# Side-chain swaps in a minibinder against a Halapricum BsuPI domain protein

Target sequence: MATRRSRDMTLDCTLSVEQADGELSITLTATNTGSEPVELTFSDGQTIEAVAEHGSQEIWRYSEGRMFTQALRTERLAPDERLVESVTWSQPPAGGYDVRAWLCANGVDCGATAAVSP

Starting binder sequence: MKELILKGAREFAKEKGLTDGKELVDYVQVPMKNGVLLKFKDKNNEIVLFLYVPLLEKPEEYVVLLFITPSGEVIPVKITKKFYEEILEELKSQ

Backbone model:
Amino acid sequence: MATRRSRDMTLDCTLSVEQADGELSITLTATNTGSEPVELTFSDGQTIEAVAEHGSQEIWRYSEGRMFTQALRTERLAPDERLVESVTWSQPPAGGYDVRAWLCANGVDCGATAAVSP
Amino acid sequence: MKELILKGAREFAKEKGLTDGKELVDYVQVPMKNGVLLKFKDKNNEIVLFLYVPLLEKPEEYVVLLFITPSGEVIPVKITKKFYEEILEELKSQ
Repeated sequence: MATRRSRDMTLDCTLSVEQADGELSITLTATNTGSEPVELTFSDGQTIEAVAEHGSQEIWRYSEGRMFTQALRTERLAPDERLVESVTWSQPPAGGYDVRAWLCANGVDCGATAAVSP
Repeated sequence: MKELILKGAREFAKEKGLTDGKELVDYVQVPMKNGVLLKFKDKNNEIVLFLYVPLLEKPEEYVVLLFITPSGEVIPVKITKKFYEEILEELKSQ
């Protein structure tokens, strides 16, 4: 079960993690729960970030070793619309971790946490 | 060897469909005055993608590299300073 957290007044972020074929699929869903459209601005091609921590130690980060298009992007969410983004953690070491993921949208604090045991 | 750069380039090229499903299996370095041009090869030894890596004296928090397709399309990409330094180290080891 994902622990969610949102500081943006109109966005709700939830996290789900599924395990298959030696991989964890980490999906962040951002929902516009307000009555007005929300515009999300991203500074590059990275829509979400995800990290895995064992205790207090970060042992995996989605963006590490990745390249993102250098282009401003805008996503518009009408009321009740959702932005769904998935990333993969390949071959996670066996163990217990807390996974945190959040939107990389400018000026937005929307993310969630889930405990996983691959 | 070449695993760091190949992994990063494969992932980006796959996500953006830059190589029409062809996997990058190797690359060669072409030194330039202010950078290095990497020519990526598929399994048939054909050049299918380029990456320009600038040589910076004082890289900032993020560094921009340029993918270039055989048709001449230029796609700027952003990487962290840490990844940039790892790329340079891998290139020097060859």

The target was an intracellular proteinase inhibitor BsuPI domain-containing protein from Halapricum, possibly just one domain of it, and the binder was a 94-residue minibinder. The site lay in the target's loops and comprised Ser43 to Gly45, Tyr62, and Glu64 to Gln70. All structures and binding effects here came from computation, and none was measured.

In the starting model, binder strand 5 ran alongside the target, with backbone hydrogen bonds from Pro76 to target Gln70 and from Lys78 to target Phe68. Binder Phe12, Phe67, Val77, Ile79 and Phe83 gathered around target Met67. Binder Glu11, Lys78 and Lys82 formed salt bridges with target Arg66, Asp44 and Glu64, respectively, while binder Glu86 sat near the like charge of Glu64.

Each variant was built on the best design so far, called the baseline, and compared with it.

## 1. V77M

The binder with V77M was predicted to be a much weaker hit than the baseline. Val77, on binder strand 5, had rested against target Met67 and Phe68, but the methionine variant could not be placed reliably on the target. Valine is compact and favors strands, so a longer, more flexible side chain may have crowded the place where the two backbones met.

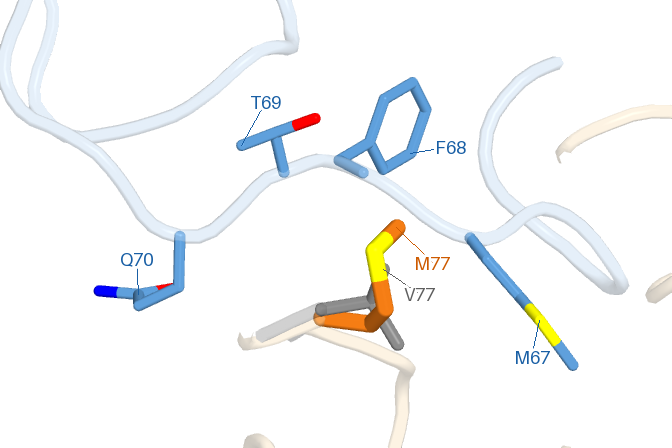
V77M near target Met67, Phe68, Thr69 and Gln70, with the old side chain in gray, the new one in orange and target residues in blue. Only one of the repeated predictions is pictured each time, with dashes for its possible hydrogen bonds; the text goes by what most predictions agree on, which may be fewer bonds.

## 2. F67Y and F83L

Introducing F67Y and F83L together was expected to weaken binding sharply. Binder Phe67, on strand 4, had touched target Met67, while Phe83, on helix 2, had covered target Gly65, Arg66 and Met67. The variant yielded no trustworthy complex. One swap added a hydroxyl to a nonpolar cluster and the other removed an aromatic ring, and either could have been responsible.

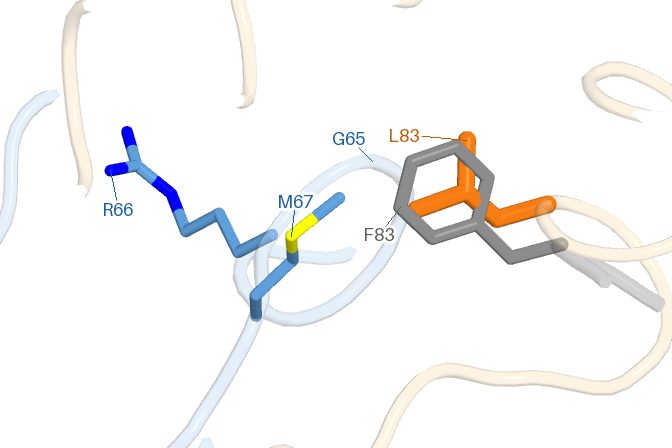
F83L beside target Gly65, Arg66 and Met67.

## 3. F83M

With F83M installed, the design was predicted to be an inferior binder. Met83 on binder helix 2 still reached target Gly65, Arg66 and Met67, just as phenylalanine had. The difference probably lay in the quality of the fit: a flat, rigid ring can lie across the backbone that a glycine leaves exposed, whereas a flexible chain offers less surface.

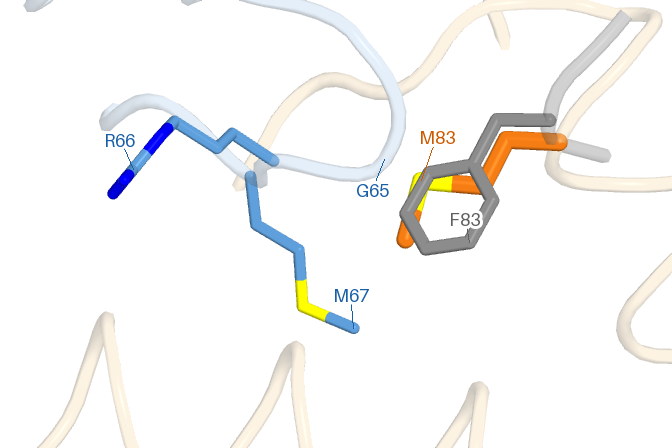
F83M next to target Gly65, Arg66 and Met67.

## 4. E11L

The E11L variant's predicted engagement with the target intensified. On binder helix 1, Glu11 had formed a salt bridge with target Arg66, and leucine lay against that arginine instead. An exposed salt bridge often earns little because water competes for both charges, so an uncharged, nonpolar neighbor may have suited Arg66 better. E11L was carried into the baseline.

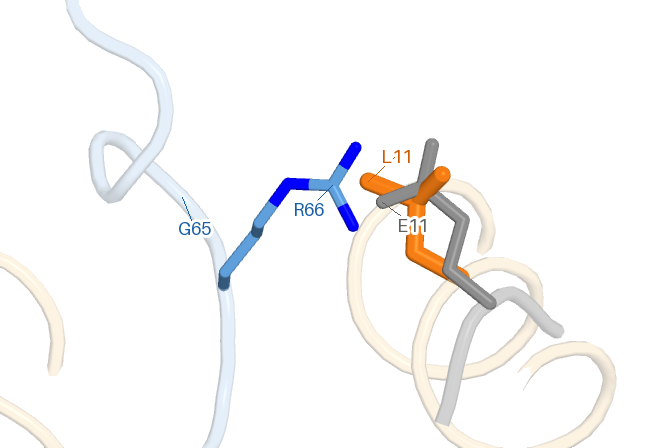
E11L shown with target Gly65 and Arg66.

## 5. F83V

Modeling suggested that F83V greatly loosened binding relative to the baseline. The binder's ring had spanned target Gly65 to Met67, and with valine in its place no dependable binding arrangement emerged. Valine was presumably too short to cover that stretch, and its branching close to the backbone is also a poor match for a helix.

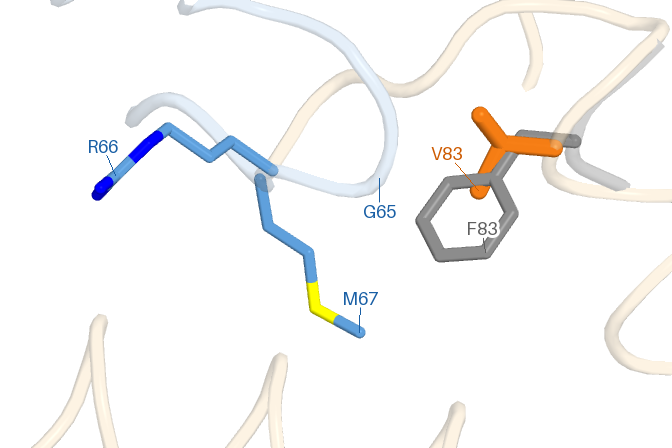
F83V alongside target Gly65, Arg66 and Met67.

## 6. V77I

Engineered into the baseline, V77I loosened predicted binding. Ile77 on binder strand 5 kept valine's contacts with target Met67 and Phe68, and binder Phe12 gained one with Phe68. That addition brought no net benefit. Isoleucine and methionine are both larger than valine and both fared worse, which suggested little spare room at this position.

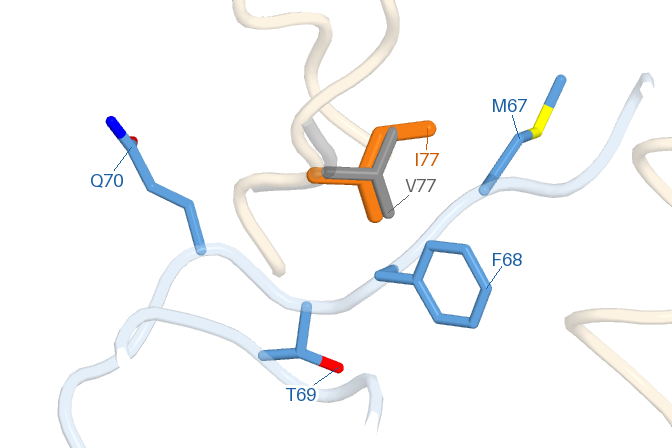
V77I with target Met67, Phe68, Thr69 and Gln70.

## 7. L51K

The binder with L51K was computed to be a far weaker hit than the baseline. Leu51, on binder strand 3, had only grazed target Met67, yet the lysine variant had no credible placement on the target. So light a contact hardly explained the loss. A charge here may have disturbed the nonpolar surroundings of Met67 or the binder's own core.

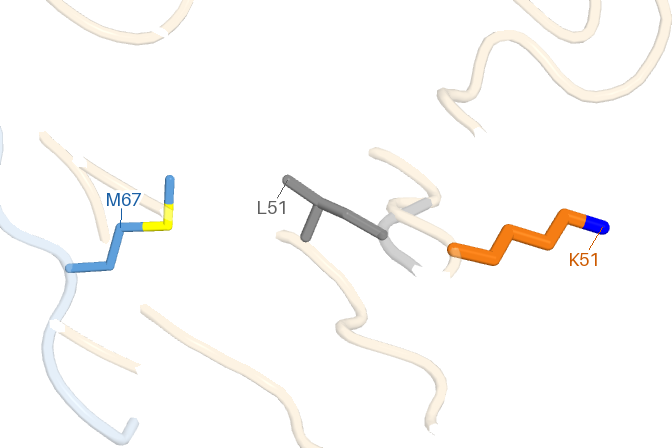
L51K near target Met67, with the variant overlaid on the earlier design's pose.

## 8. L11V

When L11V was introduced, predicted binding stayed about the same. The shorter valine on binder helix 1 only brushed target Arg66, while binder Glu15 picked up a salt bridge to that arginine. Either the new pairing compensated, or leucine's close contact had mattered less than simply having a nonpolar residue in place of Glu11. The baseline kept leucine.

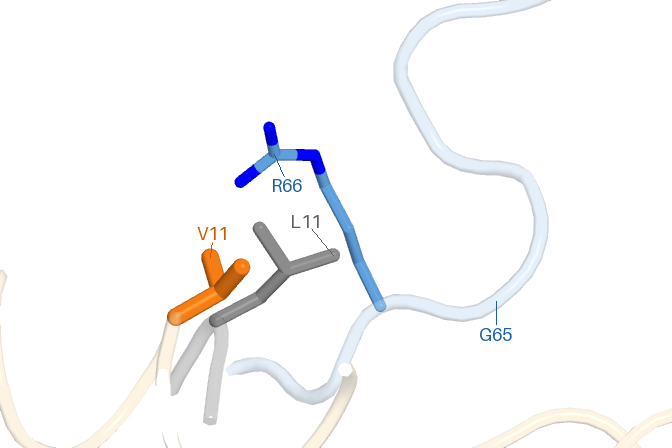
L11V beside target Gly65 and Arg66.

## 9. K16T

With K16T installed, the design was modeled as a roughly equivalent binder. Lys16 on binder helix 1 had skimmed target Thr69, whereas threonine made no lasting contact with the target. Binder Glu15 again formed a salt bridge with target Arg66. The lysine's glancing touch appeared dispensable in this setting, though the baseline retained it.

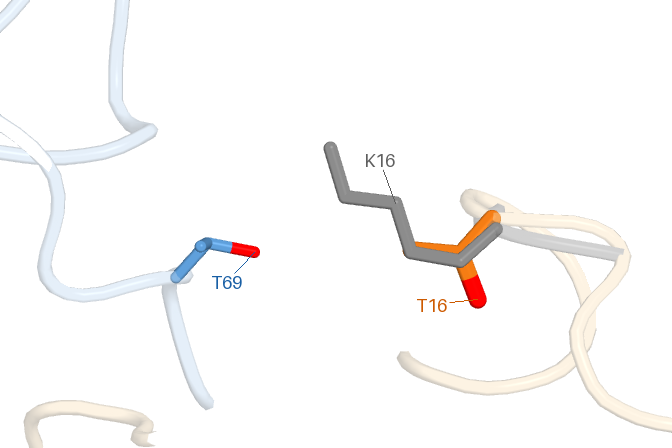
K16T shown with target Thr69.

## 10. P59V

The P59V variant was expected to engage the target more strongly than the baseline did. Position 59 lay in a binder loop, and neither proline nor valine held any sustained contact with the target, so the contacts did not explain the gain. Releasing proline's backbone constraint may have let the loop settle differently. P59V joined E11L in the baseline.

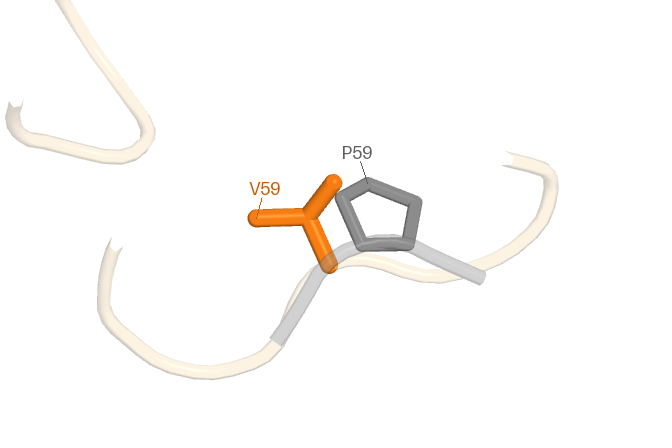
P59V, with no target residue close enough to be drawn.

## 11. F12W

The calculations suggested that F12W loosened binding drastically. Phe12 on binder helix 1 had leaned on target Met67, and the tryptophan variant produced no convincing complex. Aromatic character alone was evidently not enough. The larger double ring may not have fitted between the helix and the target loop.

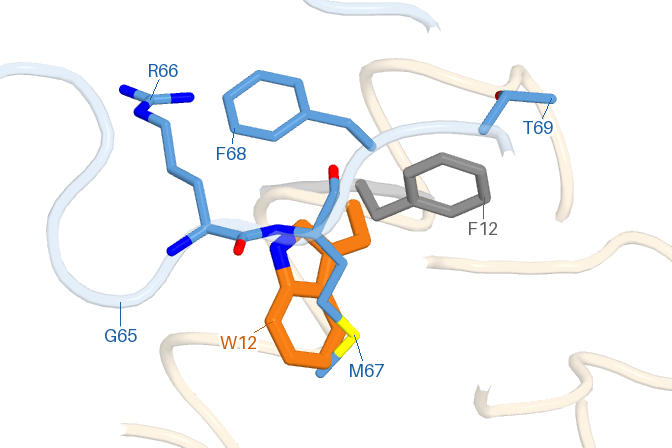
F12W superimposed on the earlier design's pose, with target Gly65, Arg66, Met67, Phe68 and Thr69.

## 12. F12V

Built into the baseline, F12V severely loosened computed binding. Val12 still met target Met67, but the surrounding interface shifted. Binder Lys16 and Val77 settled against target Thr69, and binder Thr80 gained a hydrogen bond to target Glu64. Meanwhile, binder Leu11 lost its close contact with target Arg66, Lys78 no longer nestled against Asp44, and Lys82 lost its salt bridge to Glu64.

Since both a larger and a smaller side chain fared badly, phenylalanine may have acted as a spacer that held the neighboring contacts in place.

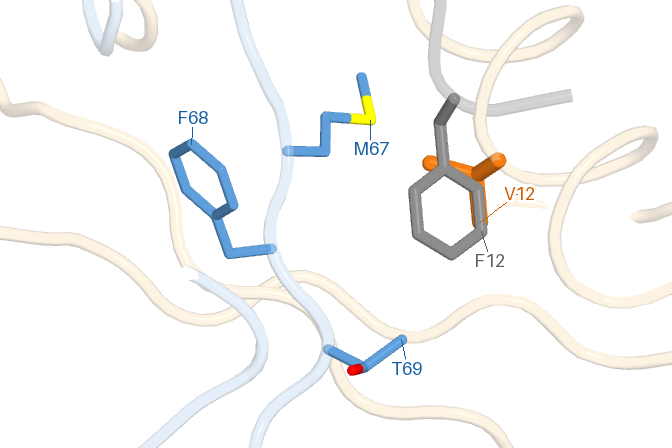
F12V next to target Met67, Phe68 and Thr69.

## 13. F83I

The binder with F83I was predicted to be a much poorer hit than the baseline. Replacing the helix 2 ring that covered target Gly65, Arg66 and Met67 left the binder without a well-defined position on the target. Isoleucine is strongly hydrophobic but branched like valine, so the site seemed to need reach and shape as well as a greasy surface.

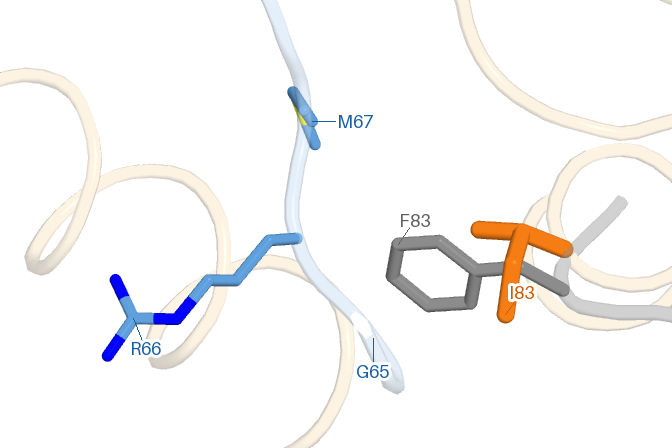
F83I near target Gly65, Arg66 and Met67.

## 14. V64A and P76S

Introducing V64A and P76S together was predicted to weaken binding. On binder strand 4, Val64 had pressed against target Gln70, which alanine scarcely reached. On strand 5, Ser76 preserved proline's backbone hydrogen bond to Gln70 and added another hydrogen bond to it. Lost nonpolar contact or lost proline rigidity may have outweighed that addition, but the two swaps were not tested separately.

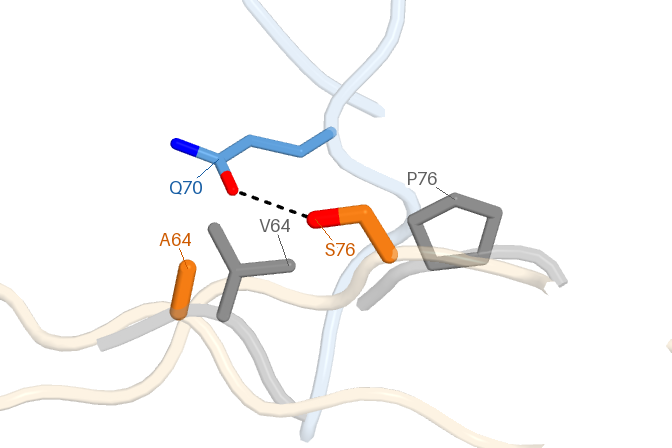
V64A and P76S around target Gln70.

## 15. F83K

With F83K installed, the design was expected to be a markedly inferior binder. Lys83 on binder helix 2 made only a faint contact with target Gly65 and gave up those with Arg66 and Met67. Binder Lys82 also lost its salt bridge to target Glu64, while binder Phe12 came against target Thr69. A flexible, positively charged chain was probably a poor substitute for a ring beside a methionine and an arginine.

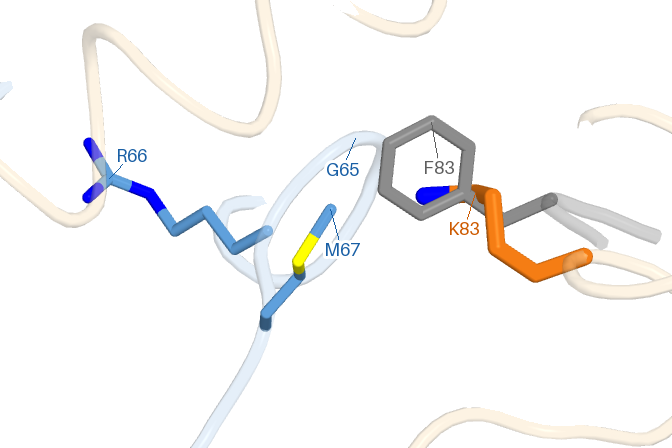
F83K alongside target Gly65, Arg66 and Met67.

## 16. K78R

The K78R variant's computed engagement with the target faded. Lys78 on binder strand 5 had lain along target Asp44 and Gln70, with a salt bridge to Asp44 and a backbone hydrogen bond to Phe68. Arginine kept both bonds, added a hydrogen bond to target Gln46 and rested on Phe68, but lost the snug fit against Asp44 and Gln70. With the charge unchanged, lysine's slimmer shape was the likely advantage.

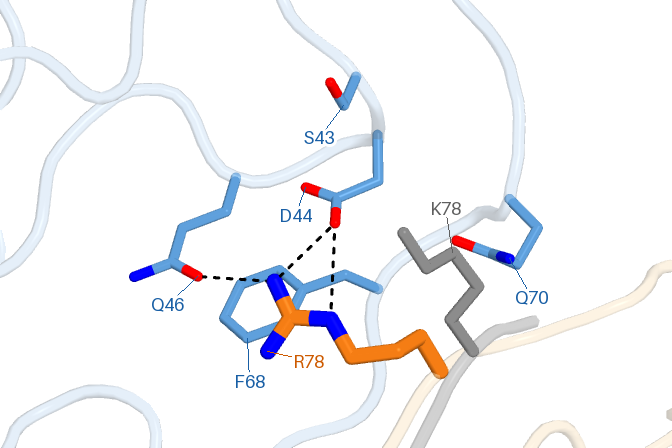
K78R among target Ser43, Asp44, Gln46, Phe68 and Gln70.

## 17. E15Q and L65G

The modeled complex suggested that E15Q and L65G together tightened binding. Glu15 on binder helix 1 had made no persistent target contact in the baseline, whereas glutamine lightly touched target Gly45, Tyr62, Met67 and Phe68. Position 65 on binder strand 4 had no stable target contact as either leucine or glycine. Binder Phe12 lost its contact with target Met67.

A neutral amide may have approached the target loops more easily than a carboxylate, or removing the leucine may have let the binder readjust. Neither swap could be credited alone, and both were carried forward.

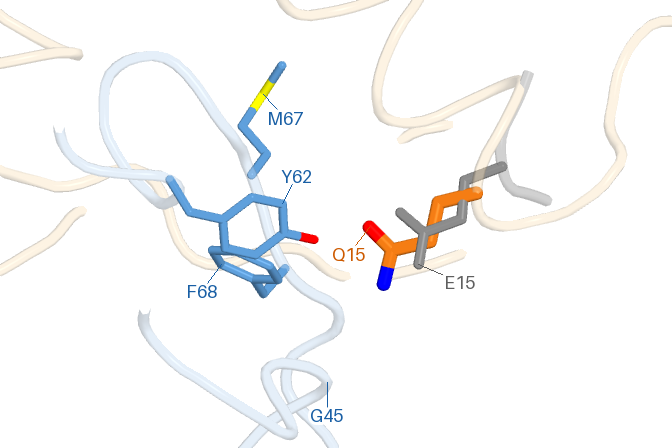
E15Q with target Gly45, Tyr62, Met67 and Phe68.

## The resulting design

Final binder sequence: MKELILKGARLFAKQKGLTDGKELVDYVQVPMKNGVLLKFKDKNNEIVLFLYVPLLEKVEEYVVGLFITPSGEVIPVKITKKFYEEILEELKSQ

The best design overall combined E11L, E15Q, P59V and L65G. It was predicted to bind far better than the starting design, and its interface was modeled with confidence. The strand 5 backbone pairing and the salt bridges from binder Lys78 and Lys82 remained, while binder Phe12 and Lys16 now lay against target Thr69.

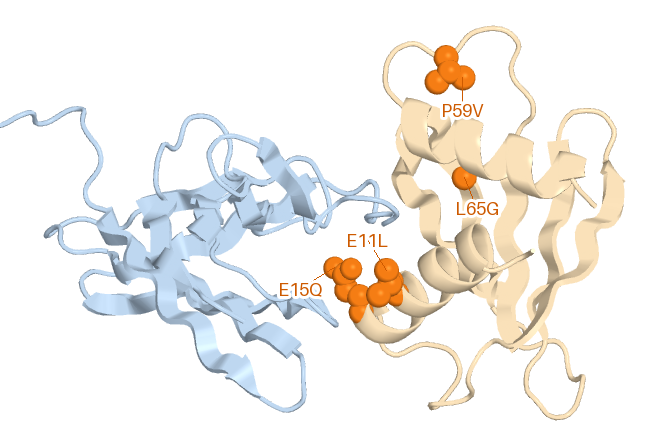
The whole final complex, with the target in pale blue, the binder in pale orange and side chains that differ from the start as orange spheres.

## What this target wants from a binder

The predictions favored a binder strand hydrogen-bonded to the backbone of target Phe68 and Gln70, together with a closely fitted nonpolar cradle for target Met67 made from binder Phe67, Val77, Ile79 and Phe83. Position 83 called for a flat aromatic ring across target Gly65 to Met67, with methionine costing less than valine, isoleucine or lysine. Position 77 did best with compact valine, and position 12 with phenylalanine, even though that ring's partner shifted to target Thr69.

Around this center, the models preferred lysine to arginine at binder position 78, facing target Asp44, and a nonpolar residue to glutamate at position 11, facing target Arg66. Binder Lys82 stayed paired with target Glu64 but was never swapped. Val59 helped without steady target contact, and Gln15 and Gly65 were supported only as a pair.

The predictions argued against enlarging binder position 77, resizing 12, removing the ring at 83, placing a charge at 51, or combining V64A with P76S. Added hydrogen bonds did not rescue variants that lost close-fitting contacts elsewhere.